# Fitting a nanobody to a bacterial PilZ domain-containing protein

A surface that mixes oily and charged groups poses a chemical problem: a binder must cover the nonpolar side chains while replacing any hydrogen bonds to water that it takes from the polar ones. This site on a bacterial PilZ domain-containing protein was such a surface, with aromatic rings on its strands and glutamates in the surrounding loops. All structures and binding effects described here were computed, not measured in a laboratory.

Target sequence: MASESADIDRRGQKRYIMREGTYAFLRPPSNKIGQIIDISMSGLAFCYFSTNGASRDAQGLDLLVEEGLCLENIPYTTVNDFVLPNEQPFSQITMRRRCIKFGPLSVKHKQHLQQLIERYGCEA

Starting nanobody: EVQLVESGGGLVQAGGSLGLSCSASGLVLLILMTGWYRQAPGKQREFVARITNGGSTYYADTVKGRFTISRDNAKNTVYLQMNSLKPEDTAVYYCSSLTYDAETYWGQGTLVTVSS

Folding the sequences together gives this model.
């Protein structure tokens, strides 16, 4: 899959630019929280900070909003992960962009994901 | 690592005001949100207020309208302005930050005593 998240979907799914305040959490052992940039029913891209290179994959992914947990333990695979320009004063901290594809979603996951997109998404 | 130091606690009469500060140092760019919690003797620690790096604020119902959380990014400092203080606001107030590495850091606490 191509690494750019701006395209209209290649699997028949719309992409939405996400407003600030939505986050992806890579569950332990990765233990990383990143801001969601865009999302579709098939995957998402998020940005995160790291001090030790690309974060390891986790067994699952949580989606969070500022009010709390929105979806938990979504199966996924990483499609791409690369360094972004970092204007930080600390040399140990890098900003990375990760693109992921969801694995099989339960009916509950699909319903909650659709609600998240409706509430926080903007059509690209 | 992140270090948090609270200041501004003290004794104040009911109806009065007091401002608390939480100064952050270390890897402060990793901070996702910072909040205040309080613990009275014999009680559980409870949420007071929180501010995210995007600027959104949240308050416990018991302090809404009386307390204001704010942030000065140039100083890496989060403030809690407490107005219309009541004796039940007496507690040790703790600053806490959650980072993008999903780590939680706590300050040492600062005592606020509200007398009748």
């Amino acid at each position: 899959m191509a690494s750019e998240s701006a395209d209209i979907d290649r699997r028949g799914q719309k992409r939405y630019i996400m407003r600030e305040g939505t986050y992806a959490f890579l569950r332990p052992p990765s233990n990383k929280i990143g801001q969601i940039i865009d999302i579709s029913m098939s995957g998402l891209a998020f940005c995160y900070f790291s001090t030790n290179g690309a974060s390891r994959d986790a067994q699952g992914l949580d989606l969070l909003v500022e009010e709390g947990l929105c979806l938990e333990n979504i199966p996924y695979t990483t499609v791409n992960d690369f360094v972004l320009p970092n204007e930080q004063p600390f040399s140990q901290i890098t900003m990375r962009r990760r693109c992921i594809k969801f694995g099989p979603l339960s009916v509950k996951h699909k319903q909650h994901l659709q609600q998240l997109i409706e509430r926080y998404g903007c059509e690209a | 690592e992140v270090q948090l130091v609270e200041s501004g606690g003290g004794l104040v009469q009911a109806g009065g005001s007091l401002g608390l500060s939480c100064s952050a140092s270390g890897l402060v760019l990793l901070i996702l949100m910072t909040g205040w919690y309080r613990q009275a003797p014999g009680k559980q620690r409870e949420f007071v207020a929180r501010i995210t790096n995007g600027g959104s604020t949240y308050y416990a119902d018991t302090v809404k309208g009386r307390f204001t959380i704010s942030r000065d990014n140039a100083k890496n400092t989060v403030y809690l302005q407490m107005n219309s203080l009541k004796p039940e606001d007496t507690a040790v107030y703790y600053c806490s930050s959650l980072t993008y590495d999903a780590e939680t850091y706590w300050g040492q606490g600062t005592l606020v005593t509200v007398s009748s």

Residues are numbered sequentially along each chain, not by an antibody convention. Every mutation was made in the binder, on the best design so far, called the working design. The starting nanobody could not be placed reliably on the target.

## 1. L29N and Y58K

The variant combining L29N in CDR1 with Y58K in CDR2 ranked lower than the start and was dropped. It exchanged two largely nonpolar side chains for polar ones, but without a trustworthy pose, neither could be blamed.

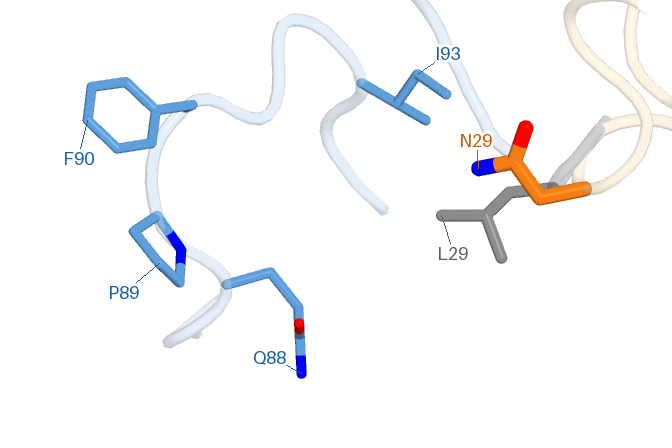
L29N near target Gln88, Pro89, Phe90 and Ile93, with the old side chain gray, the new one orange and target residues blue. Throughout, dashed lines are the polar contacts of just the one model drawn; the description keeps to bonds found in a majority of the models.

## 2. T99A

T99A in CDR3 was predicted to impair binding and was not kept. Alanine removed a hydroxyl and a methyl group, though the uncertain placement gave no contacts to explain the loss.

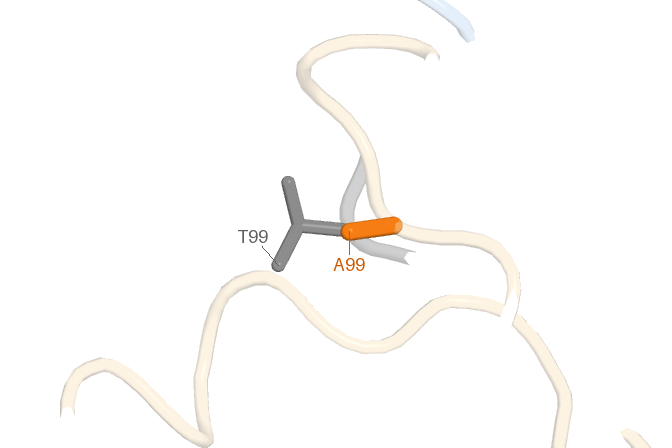
T99A, with no target residue near enough to show.

## 3. L30V and A102V

Pairing L30V in CDR1 with A102V in CDR3 gave a variant expected to be a weaker binder. One side chain shrank and the other grew, and the pose remained unresolved. Both mutations were discarded.

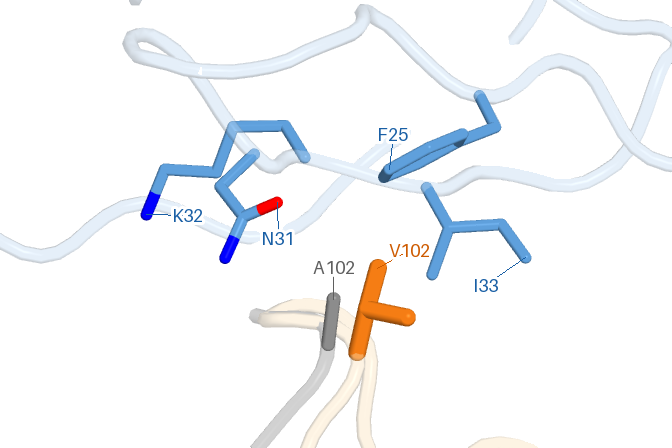
A102V near target Phe25, Asn31, Lys32 and Ile33.

## 4. L98E and T99S

Together, L98E and T99S were predicted to be harmful. They made CDR3 more polar, but no dependable interface emerged to interpret, and the starting sequence stayed in place.

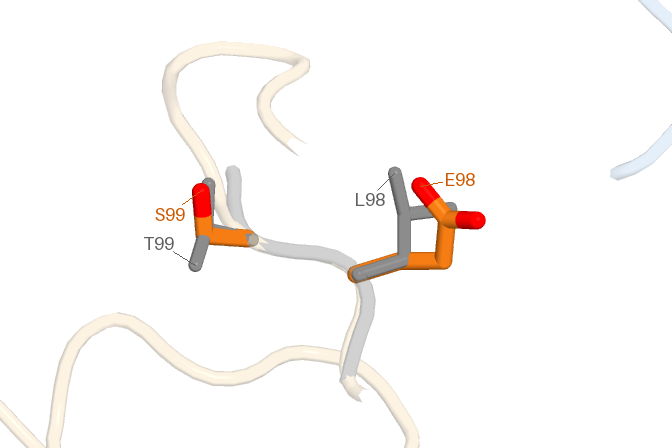
L98E and T99S, with the old binder overlaid on the new pose and no target residue within drawing range.

## 5. G54N

G54N in CDR2 left the ranking about the same and was not adopted. Asparagine offered a hydrogen-bonding amide where glycine had no side chain, yet the binder still found no settled position.

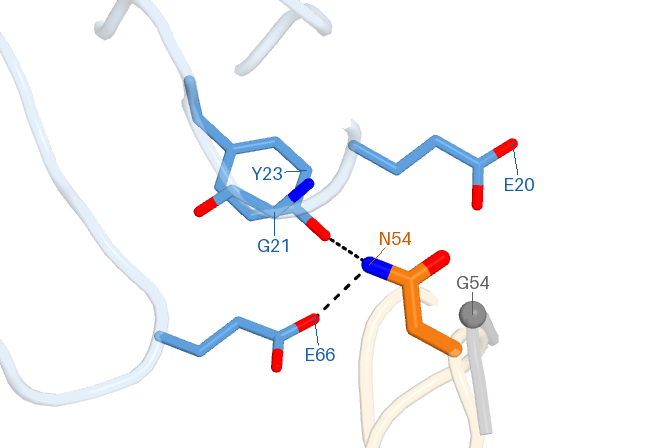
G54N near target Glu20, Gly21, Tyr23 and Glu66.

## 6. Y58R

Y58R was predicted to be harmless but no improvement. Replacing this CDR2 ring with a positive charge did not define a pose, and the start remained the working design.

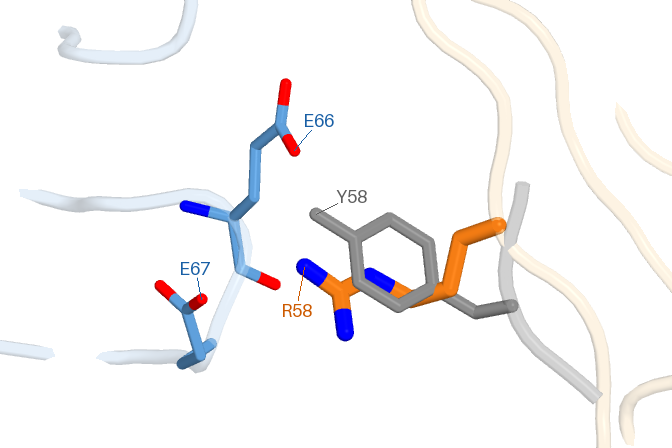
Y58R near target Glu66 and Glu67.

## 7. L32M, G54N and Y100F

The combination of L32M, G54N and Y100F was predicted to improve binding greatly, and all three were carried forward. A credible pose now appeared. The binder's Met32 in CDR1 lay against target Tyr23 and Ile33. Its Phe100 in CDR3 touched the same residues and target Phe49, while making a backbone-to-backbone hydrogen bond with Ile33. In CDR2, Asn54 hydrogen-bonded to target Tyr23 and Glu66.

Flexible methionine and a plain aromatic ring plausibly suited the nonpolar patch, with the amide serving its polar edge. G54N had done little alone, so the gain needed at least one of the other mutations, but credit could not be divided further.

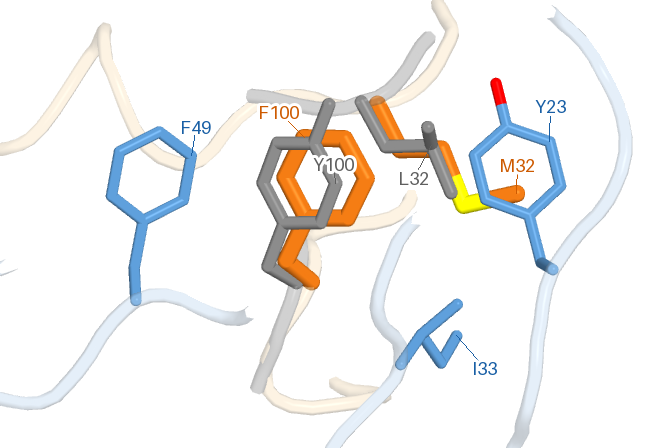
Y100F and L32M beside target Tyr23, Ile33 and Phe49.

## 8. S56N

S56N in CDR2 was predicted to stabilize the complex and joined the working design. The binder's Ser56 had already hydrogen-bonded to target Glu66. Asparagine kept such a bond and also rested against the glutamate, while binder Tyr58 gained contact with target Glu67. The larger side chain probably improved the fit without leaving the carboxylate short of a donor.

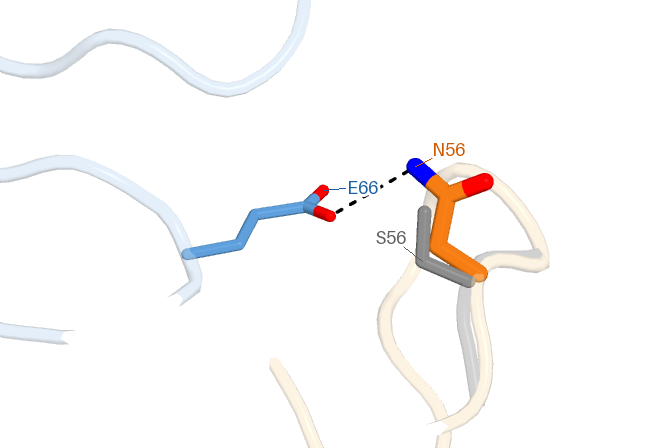
S56N beside target Glu66.

## 9. R50G and E103K

The variant carrying R50G in CDR2 and E103K in CDR3 ranked far lower and was rejected. The binder's Arg50 had grazed target Glu66, whereas glycine made no lasting contact. Binder Glu103 had brushed target Asn31, and its lysine replacement formed a salt bridge with target Glu20 in a different pose. The new charge pair apparently did not make up for leaving the earlier arrangement, although neither mutation was tested alone.

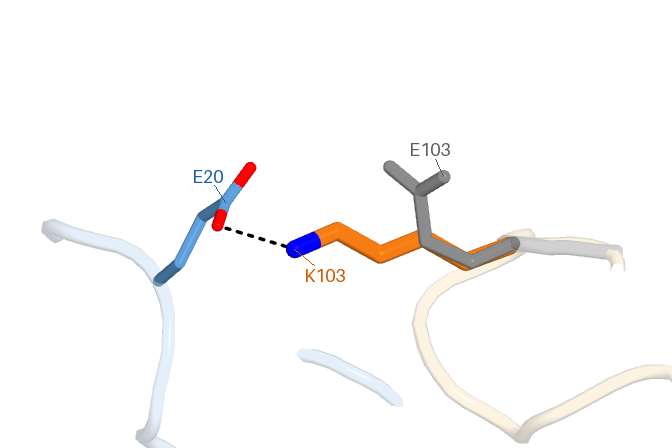
E103K and target Glu20, with the old binder overlaid on the new pose.

## 10. F100Y

F100Y, which restored the original CDR3 residue, was predicted to destabilize the complex, so phenylalanine stayed. Tyrosine preserved the backbone hydrogen bond to target Ile33 and the packing against Ile33 and Phe49, but lost contact with target Tyr23. The binder's Asn53 also lost its hydrogen bond to Tyr23. Since the two side chains differ only by a hydroxyl, that group probably fitted poorly in this snug, nonpolar spot.

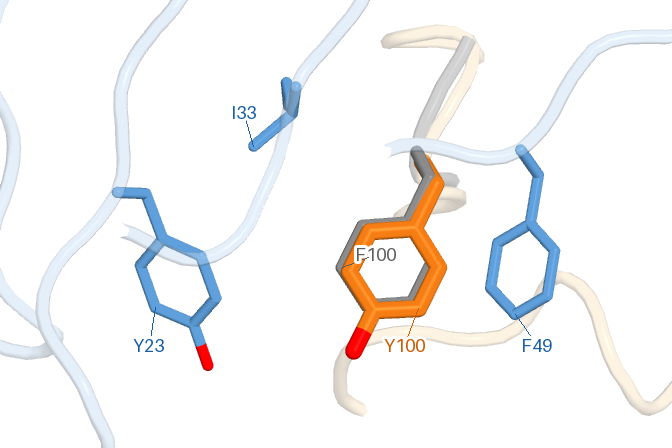
F100Y beside target Tyr23, Ile33 and Phe49.

## 11. Y58H

With Y58H, the nanobody was expected to be a weaker binder, and the mutation was dropped. The binder's Tyr58 had hydrogen-bonded to target Glu66 and lain against both Glu66 and Glu67. Histidine only skimmed them. Although it can donate hydrogen bonds, its shorter side chain probably could not reach as tyrosine did.

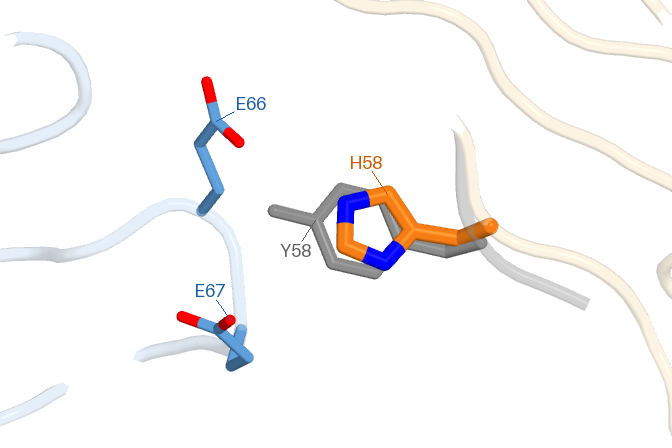
Y58H beside target Glu66 and Glu67.

## 12. N54L and F100Y

N54L together with F100Y was predicted to impair binding, and neither was retained. Binder Leu54 kept asparagine's contact with target Glu20 but could not replace its hydrogen bonds to target Tyr23 and Glu66. The binder's Tyr100 and Asn53 again lost their hold on Tyr23, and its Asn56 no longer rested against Glu66. Because F100Y was unfavorable alone, leucine's share of the loss was unclear.

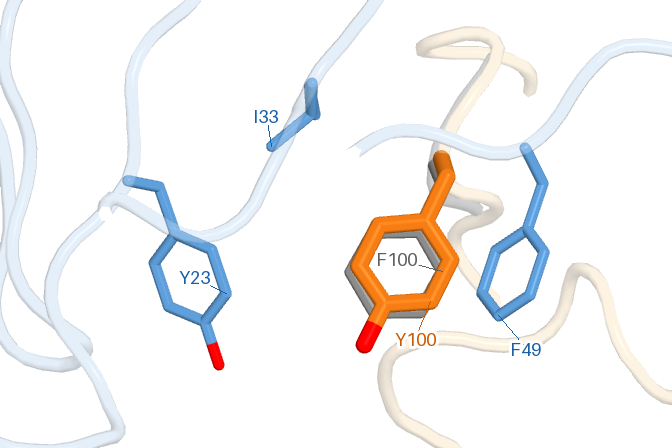
F100Y in the double variant, beside target Tyr23, Ile33 and Phe49.

## 13. N54V

N54V was predicted to be very harmful and was discarded. Like leucine, valine still touched target Glu20 but gave up the hydrogen bonds to target Tyr23 and Glu66. Binder Leu29 also came away from target Phe49. The missing amide probably mattered, but it could not be the whole explanation, since the leucine variant had suffered less. Valine's branching next to the backbone may also have strained a loop position that originally held glycine.

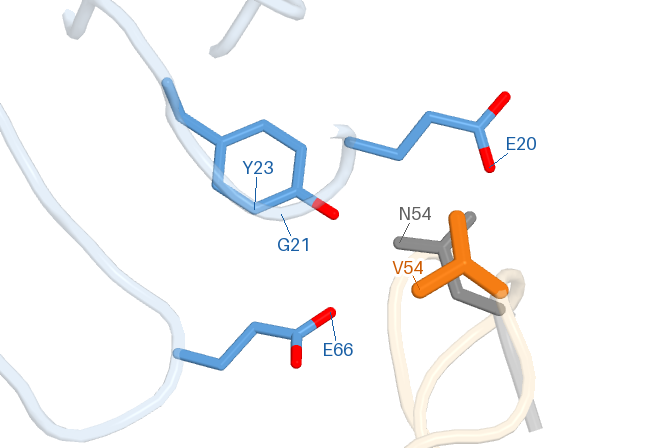
N54V beside target Glu20, Gly21, Tyr23 and Glu66.

## 14. L30I

L30I in CDR1 ranked far below the working design and was not kept. The binder's Leu30 had nestled against target Phe49 and Ile93. Isoleucine reached target Gln88 and Phe90 as well, but the pose shifted. Binder Met33, Asn54 and Phe100 gained contacts with target Tyr23, Gln35 and Thr51, respectively. Meanwhile, binder Leu29 left target Phe49 and Ile93, and binder Thr52 lost its hydrogen bond to target Glu66.

Moving the branch point toward the backbone seemed to trade a good fit for a poorer one, despite the new contacts. The earlier variant containing valine here, similarly branched, had also ranked lower, though with a second mutation and no reliable pose.

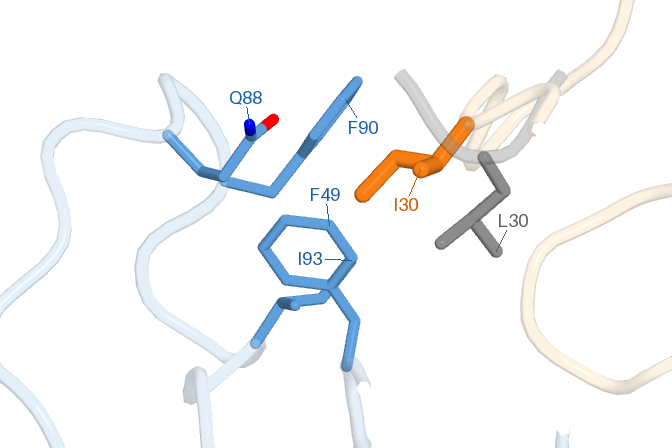
L30I beside target Phe49, Gln88, Phe90 and Ile93.

## 15. F100I and D101S

F100I and D101S in CDR3 were jointly predicted to destabilize the complex severely, and both were rejected. The binder's Phe100 had covered target Tyr23, Ile33 and Phe49, while its Asp101 formed a salt bridge with target Lys32. With the ring and the charge both gone, the nanobody could no longer be placed reliably. Either loss, or both, could have been responsible.

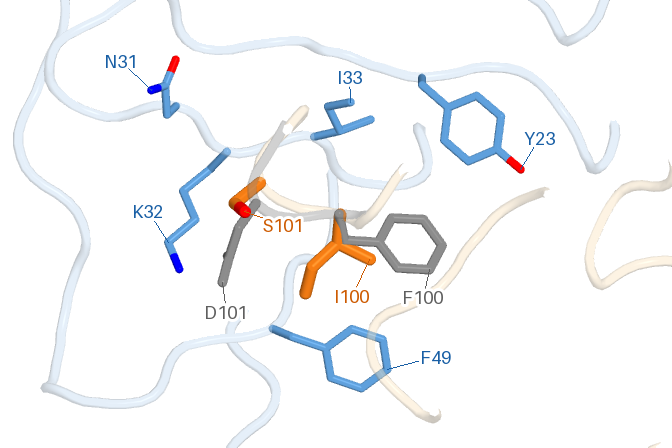
F100I and D101S, with the variant overlaid on the earlier pose near target Tyr23, Asn31, Lys32, Ile33 and Phe49.

## 16. L29I and R50K

The variant with L29I in CDR1 and R50K in CDR2 was expected to be a stronger binder and became the working design. The binder's Leu29 had touched target Phe49 and Ile93; isoleucine kept Phe49 and met target Gln88 instead of Ile93. Where binder Arg50 had made only glancing contact with target Glu66, lysine hydrogen-bonded to that residue's backbone. Both mutations preserved chemical character while changing shape, and either might have supplied the gain.

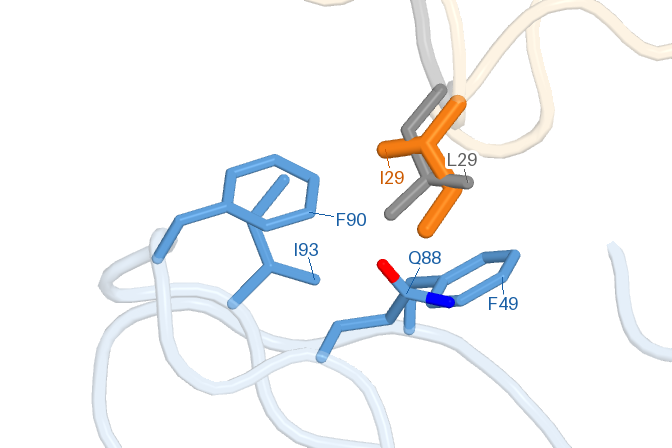
L29I beside target Phe49, Gln88, Phe90 and Ile93.

## 17. L27F

L27F in CDR1 was predicted to be roughly neutral and was not adopted. The binder's Leu27 had just reached target Ile93, whereas phenylalanine lay against target Phe90, Gln92 and Ile93. The contacts did not explain why this broader packing brought no benefit.

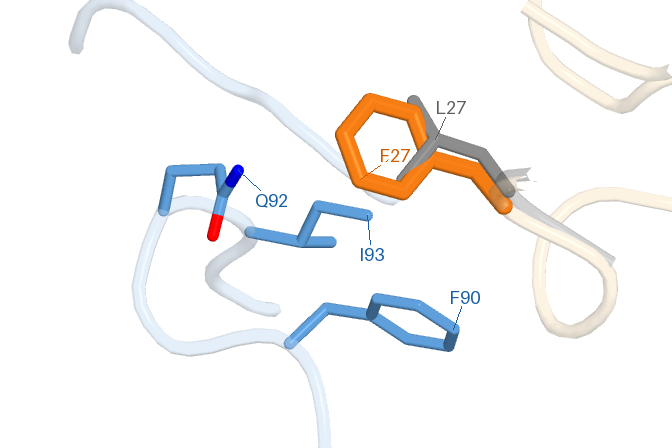
L27F beside target Phe90, Gln92 and Ile93.

## The final design and what the target wants

The best design was variant 16, carrying L29I, L32M, R50K, G54N, S56N and Y100F. It ranked far higher than the start, and its interface was predicted with confidence.

Final nanobody: EVQLVESGGGLVQAGGSLGLSCSASGLVILIMMTGWYRQAPGKQREFVAKITNNGNTYYADTVKGRFTISRDNAKNTVYLQMNSLKPEDTAVYYCSSLTFDAETYWGQGTLVTVSS

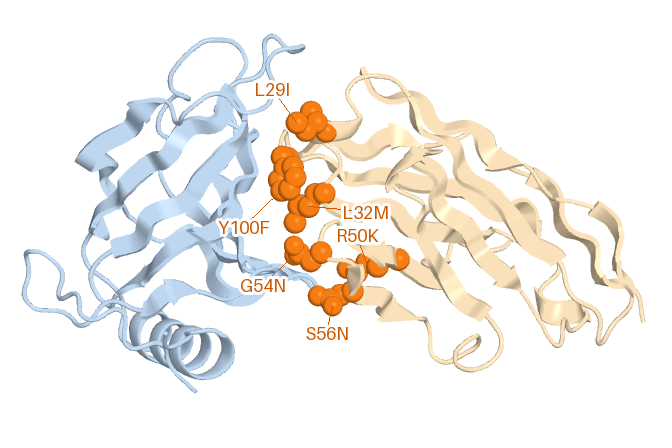
The whole final complex, with the target pale blue, the binder pale orange and side chains that differ from the start as orange spheres.

The predictions favored nonpolar side chains of particular shapes over the target's strands. Binder Phe100 and Met32 covered target Tyr23 and Ile33, with phenylalanine preferred to tyrosine. Binder Ile29 and Leu30 joined Phe100 around target Phe49, and Ala102 sat against target Phe25, Asn31 and Ile33. CDR3 added polar anchors: Phe100 paired its backbone with target Ile33, and Asp101 made a backbone hydrogen bond with target Asn31 and a salt bridge with target Lys32.

Around target Glu66, the predictions favored hydrogen-bond donors. The binder's Thr52, Asn54, Asn56 and Tyr58 all bonded to it, and Lys50 reached its backbone. Binder Asn53 and Asn54 also hydrogen-bonded to target Tyr23, linking the polar and nonpolar regions.

The modelled results argued against isoleucine at binder position 30, valine at 54, histidine at 58, tyrosine at 100, and removing the ring at 100 together with the charge at 101. New contacts alone were a poor guide, and they were least promising when they came with a displaced pose.